# A minibinder against a Pseudoalteromonas Mov34/MPN/PAD-1 protein

The target was a Mov34/MPN/PAD-1 family protein from Pseudoalteromonas, possibly a single domain of it.

Target sequence: MMNNEEIVFRDKSGQLVVIEPIVVGKLLSYRQMNPLAAEAGGVLIGERRGGHIVICDISEPGPGDHQTRYCVNRKGPHHQQKVMTAFKSSNGHLQYIGEWHTHPEDIPSPSSIDVNSWRGSIHTPHSMVVMIIGRRNIWIGTIFRKVITVFKAIN

The binder was a 64-residue minibinder that began as: MTIDEIAAEVKDFTPKQLRAKIAERKEKLDAAVGAGDKEETEKADYKYRYAKALLKFKINVLGQ

The site on the target combined a helical stretch (H79, Q80, V83, M84, F87 and K88), the strand residues V43 and Y96, and loops bearing R74, K75, N91, H123 and T124. The binder laid helix 3 across this surface, while helix 1 reached K88 and Q80.

All structures and binding effects described here were computed, not measured in a laboratory. Each step made one or more substitutions in the parent, meaning the best design so far, and was judged against it.

## Helix 3 and the start of helix 1

The first step combined R49->M, L54->W and F57->L, and predicted binding was far weaker than the parent's. In the parent, R49 had hydrogen-bonded to the backbone of target N91, L54 had rested against Q80 and M84, and F57 had sat among V43, H79, Q80, V83 and Y96. The variant could not be placed reliably on the target, so its contacts were unknown and no single substitution could be blamed.

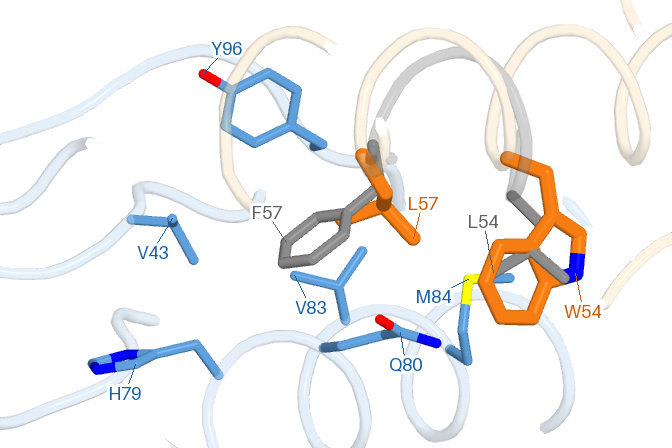
F57->L and L54->W near target V43, H79, Q80, V83, M84 and Y96, with old side chains gray, new ones orange and target residues blue. Each close-up shows one of several predicted models, with close polar atoms joined by dashes; the text goes by what most predictions agree on, which may be fewer bonds.

Next came I3->M, and modelled binding rose sharply. Both side chains lay against target K88, so the contacts alone did not explain the gain. Methionine is unbranched and flexible, and may have settled better along the hydrocarbon part of the lysine. This variant became the parent.

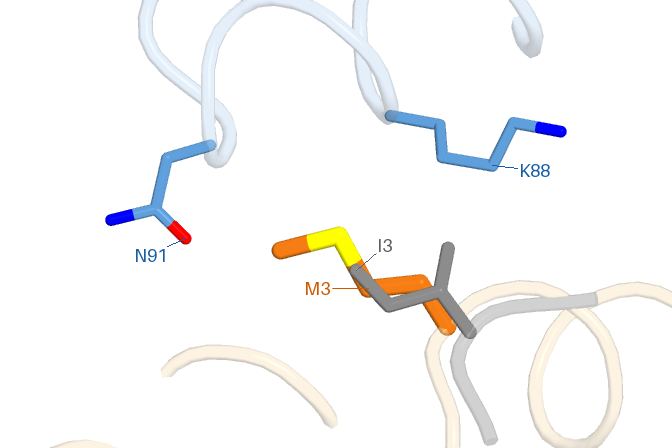
I3->M beside target K88 and N91.

Together, Y46->W, L54->K and N60->Q greatly weakened predicted binding. Y46 had touched target F87 and N91, L54 had covered Q80 and M84, and N60 had met Y96 while hydrogen-bonding to the backbone of H123. No dependable complex emerged. A larger ring, a new charge and a longer amide were all possible causes.

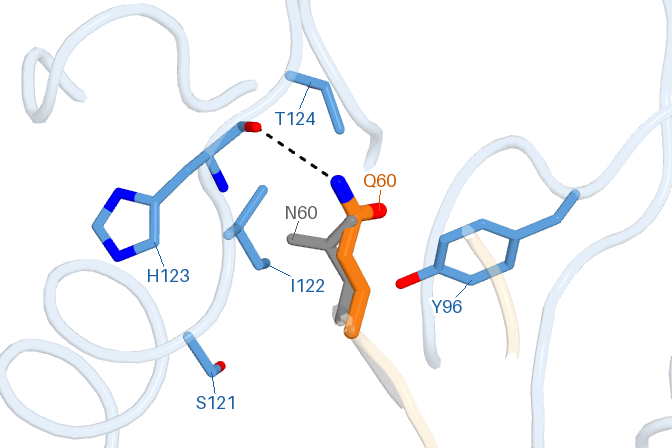
N60->Q near target Y96, H123 and T124.

## The end of helix 3, around target Y96

After A8->E, G34->A and K56->I, the binder was predicted to hold the target more tightly than the parent did. Positions 8 and 34 made no steady target contact before or after. K56 had hydrogen-bonded to target Q95 and touched Y96 and T124, whereas I56 kept only Y96. Isoleucine may have offered that ring a better nonpolar neighbor, or alanine may have steadied helix 2, but the effects could not be separated. All three substitutions were carried forward.

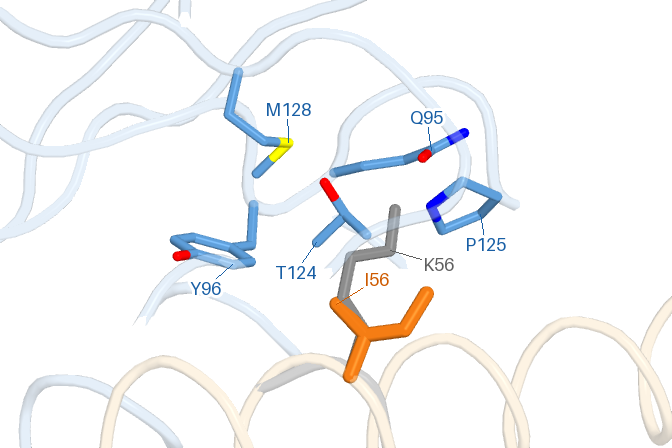
K56->I near target Q95, Y96 and T124.

For V61->A, predicted binding was on par with the parent's. Valine had touched target V43, R74 and Y96; alanine retained Y96 and made a backbone hydrogen bond to R74. Binder N60 gained contact with T124, while L62 lost its backbone bond to K75 and M3 lost a contact with N91 present in this parent. The gains and losses may have balanced, and valine stayed.

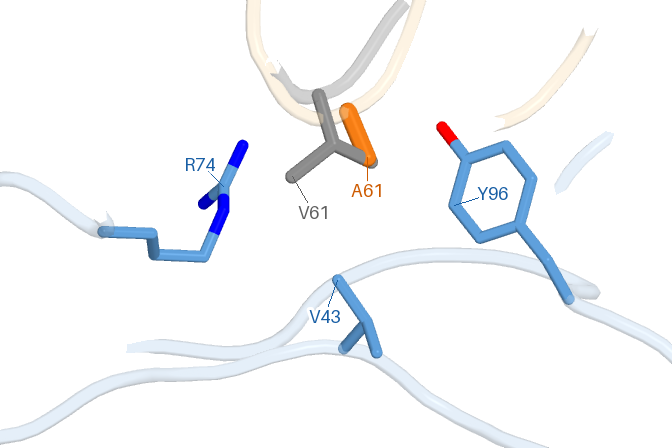
V61->A beside target V43, R74 and Y96.

With V61->I, modelled binding held steady. Isoleucine met the same target residues as valine, V43, R74 and Y96, and binder N60 gained a hydrogen bond to Y96. Position 61 thus seemed to accept either a smaller or a slightly larger aliphatic group without rewarding it. The parent was retained.

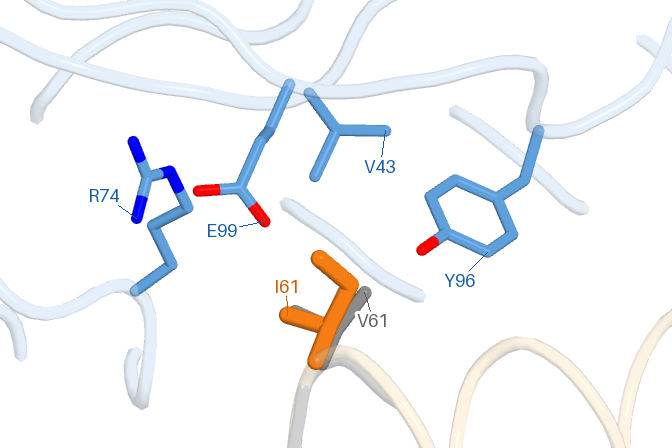
V61->I beside target V43, R74 and Y96.

The combination of I56->Y, F57->H and V61->T greatly weakened predicted binding. All three original side chains had touched target Y96, with F57 and V61 also reaching V43. The variant had no trustworthy placement. Each replacement brought a polar group to a largely nonpolar patch, where shedding water without finding a hydrogen-bond partner could have been costly.

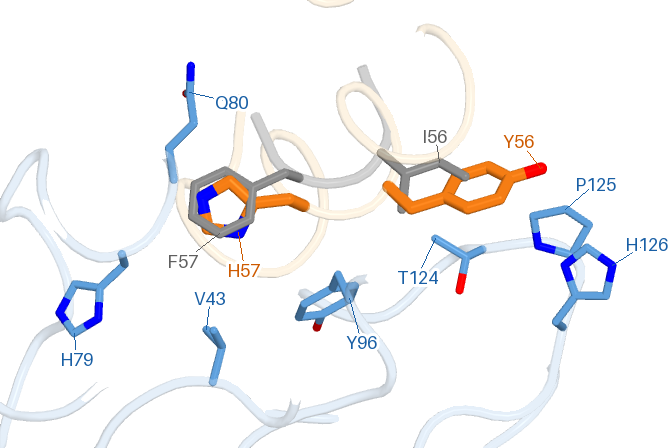
F57->H and I56->Y near target V43, H79, Q80, Y96 and T124.

## The edges, near target K88, N91 and H123

After D4->W, K58->T and N60->V, the binder's predicted hold was far looser. In the parent, D4 had formed a salt bridge with target K88, K58 a hydrogen bond with Q80, and N60 another with the backbone of H123. Tryptophan could not supply the charge, threonine lacked lysine's reach, and valine had no polar side-chain atoms. These were plausible losses, though the modelled complex was too uncertain to confirm any of them.

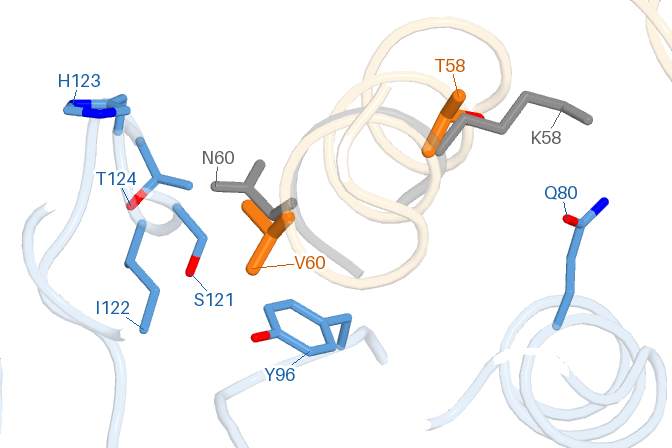
N60->V and K58->T near target Q80, Y96 and H123.

The M3->W variant was predicted to bind far more weakly than the parent. Methionine had touched both target K88 and N91, while tryptophan reached only K88. The lost contact was unlikely to be the whole reason, since V61->A had shed it without penalty. The large, rigid indole may simply have fitted this edge poorly.

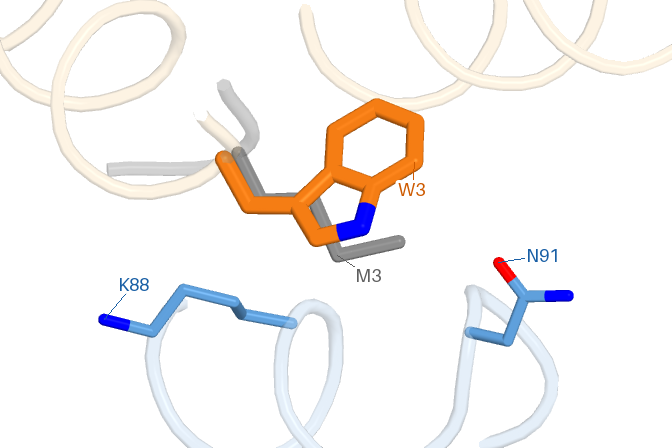
M3->W beside target K88 and N91.

When Y46->W was tried alone, modelled binding dropped. Tryptophan kept tyrosine's contacts with target F87 and N91, added K88 and hydrogen-bonded to N91, while binder M3 lost touch with N91. The bigger ring may have crowded the corner shared with helix 1. Extra contacts did not guarantee a better design.

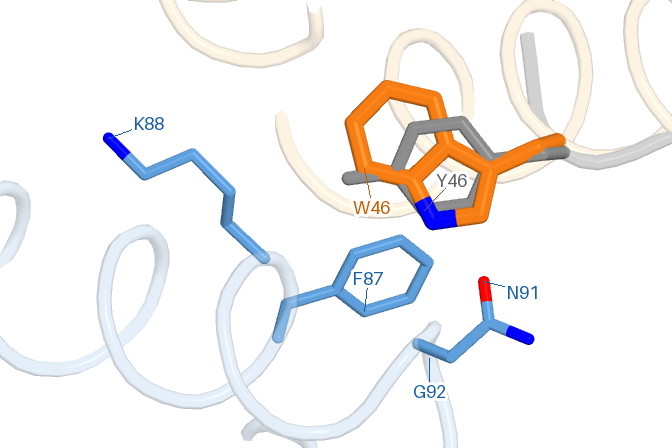
Y46->W near target F87, K88 and N91.

## The face of the target helix, from Q80 to F87

L54->R greatly weakened predicted binding. Leucine had nestled against target Q80 and M84, but arginine only grazed them, and the backbone hydrogen bond between binder K11 and Q80 disappeared. A long, charged side chain probably favored solvent over the nonpolar surface of M84, leaving it poorly covered.

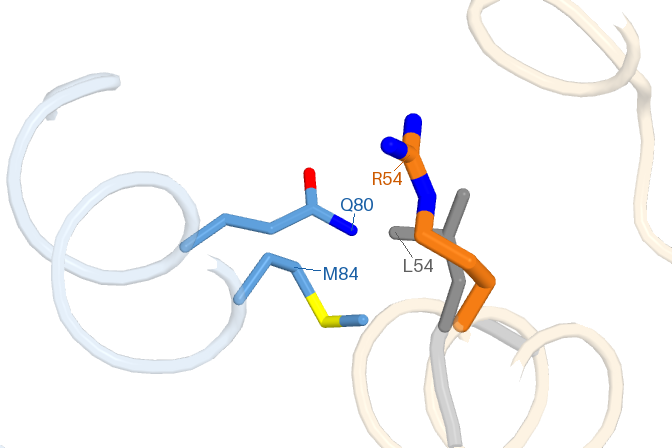
L54->R beside target Q80 and M84.

After F57->M, the binder was predicted to hold on far more loosely. Methionine kept target Q80, V83 and Y96 but lost V43 and H79. Binder A53 gained contact with M84, and the bond between K11 and Q80 was lost. Being hydrophobic was evidently not enough: the broad, flat ring probably filled this pocket in a way that a thin chain could not.

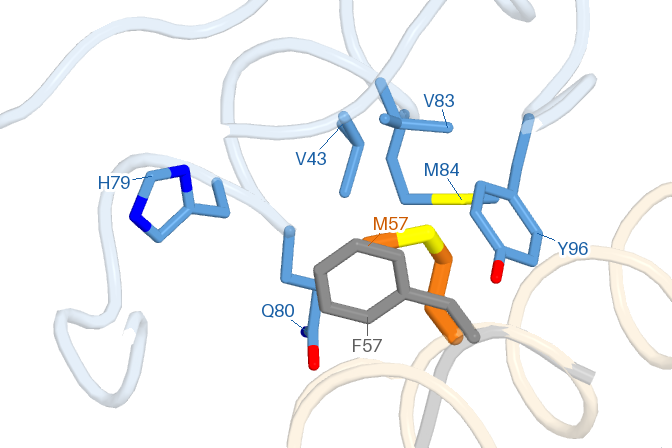
F57->M among target V43, H79, Q80, V83, M84 and Y96.

For Y46->F, Y50->F and L62->F together, predicted binding matched the parent's. F46 still touched target F87 and N91, and F50 still touched M84 and F87, suggesting that the rings mattered more than the tyrosine hydroxyls. F62 kept the backbone bond to K75 and also leaned against K75 and Q80. Binder K11 gained M84, while M3 lost N91. With no net benefit, the parent stayed.

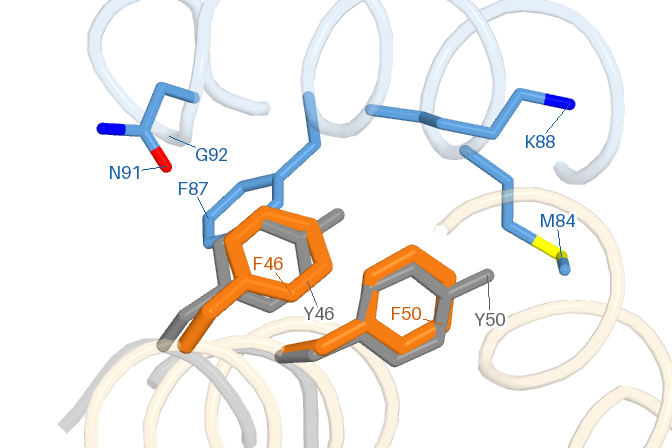
Y46->F and Y50->F near target M84, F87, K88 and N91.

Y46->W, L54->I and L62->S were tried next, and modelled binding fell steeply. The original residues had met target F87 and N91, Q80 and M84, and K75, respectively, but the variant found no reliable position. Y46->W had already been unfavorable alone and may have contributed. Serine could in principle have kept the bond to K75, which used the binder's backbone.

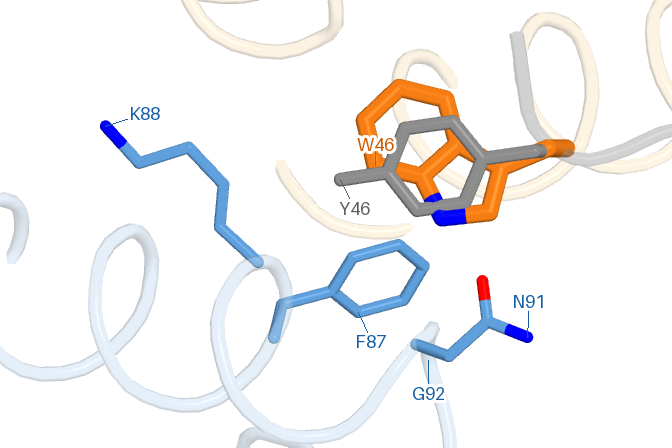
Y46->W near target F87, K88, N91 and G92.

M3->H, D4->E and Y50->F left predicted binding essentially unchanged. H3 touched target K88 but not N91, E4 preserved the salt bridge and also lay against K88, and F50 kept M84 and F87. Elsewhere in the binder, K11 gained M84, N60 hydrogen-bonded to Y96, and F57 lost V43. Retaining both the negative charge and the aromatic ring may explain the tolerance. These substitutions were not carried forward.

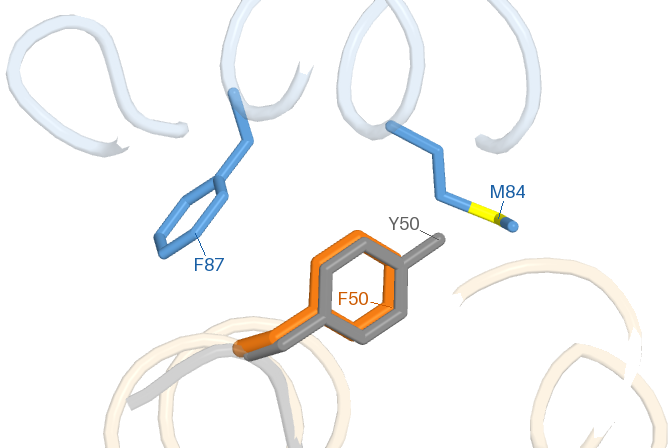
Y50->F beside target M84 and F87.

After R49->V, A53->H and F57->L, the predicted hold was far looser than the parent's, and the binding arrangement was unresolved. Valine could not reproduce arginine's hydrogen bond to the backbone of target N91. Histidine added bulk where alanine had sat close against F87, and leucine removed the ring beside V83 and Y96. The earlier F57->M result made that last change a suspect, without clearing the others.

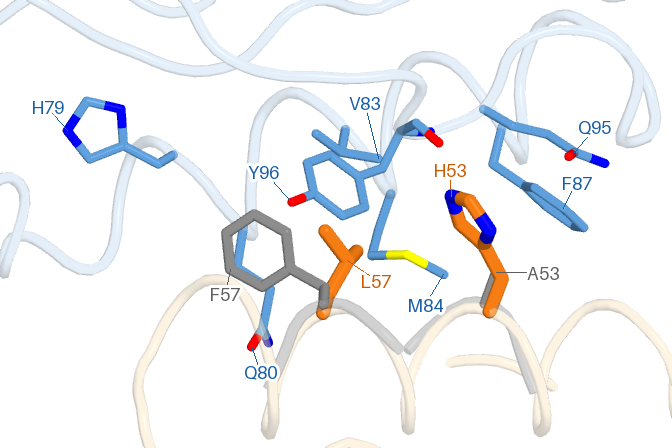
F57->L and A53->H near target H79, Q80, V83, M84, F87 and Y96.

The Y50->D variant was predicted to bind far more weakly, and it could not be positioned with confidence. Tyrosine had covered target M84 and F87, as phenylalanine had in other variants. Aspartate probably failed both by uncovering this hydrophobic patch and by setting a charge beside it.

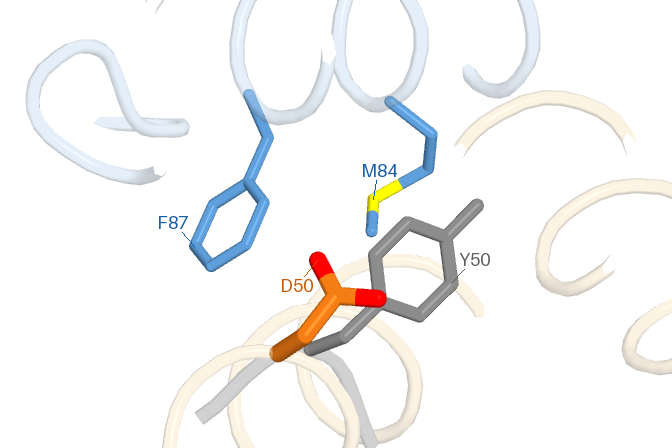
Y50->D laid onto the earlier design's pose, beside target M84 and F87.

With L54->I alone, modelled binding dropped sharply. Isoleucine still touched target Q80 and M84, and binder A53 gained M84, so the contacts did not explain the loss. Isoleucine branches closer to the backbone than leucine, which may have altered its fit or strained the helix. Together with L54->R, this suggested that the position needed leucine's shape as well as its nonpolar character.

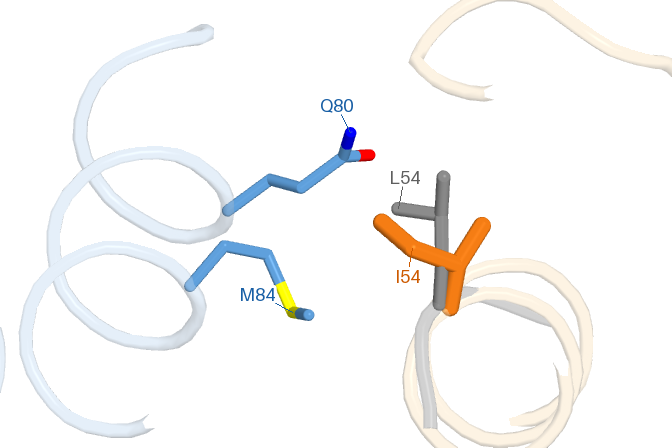
L54->I beside target Q80 and M84.

## The whole interface

The best design carried I3->M, A8->E, G34->A and K56->I. It was predicted to bind far better than the starting design, with a confidently modelled interface.

Final sequence: MTMDEIAEEVKDFTPKQLRAKIAERKEKLDAAVAAGDKEETEKADYKYRYAKALLIFKINVLGQ

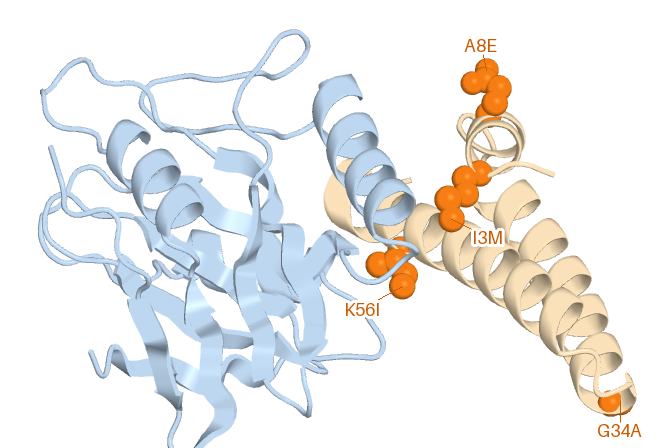
The final complex, with the target pale blue, the binder pale orange and side chains that differ from the start as orange spheres.

The predictions favored a closely fitted hydrophobic face on binder helix 3. That meant phenylalanine at 57 among target V43, H79, Q80, V83 and Y96, leucine at 54 against Q80 and M84, and tyrosine or phenylalanine at 46 and 50 around F87. On helix 1, they favored methionine at 3 beside target K88, the only substitution shown to help by itself. Isoleucine at 56, against Y96, belonged to a favorable group, while position 61 accepted alanine, valine or isoleucine.

Around this core, the favored design kept a small A53 against target F87, an acidic residue at 4 opposite K88, and hydrogen bonds from R49, K58 and N60 to N91, Q80 and H123. These positions were only changed in combination, so their individual importance remained uncertain.

The predictions argued against tryptophan at 3 or 46, charge at 50 or 54, isoleucine at 54, and giving up the phenyl ring at 57. Overall, they favored nonpolar side chains of the proper shape at the center, with polar partners around the rim.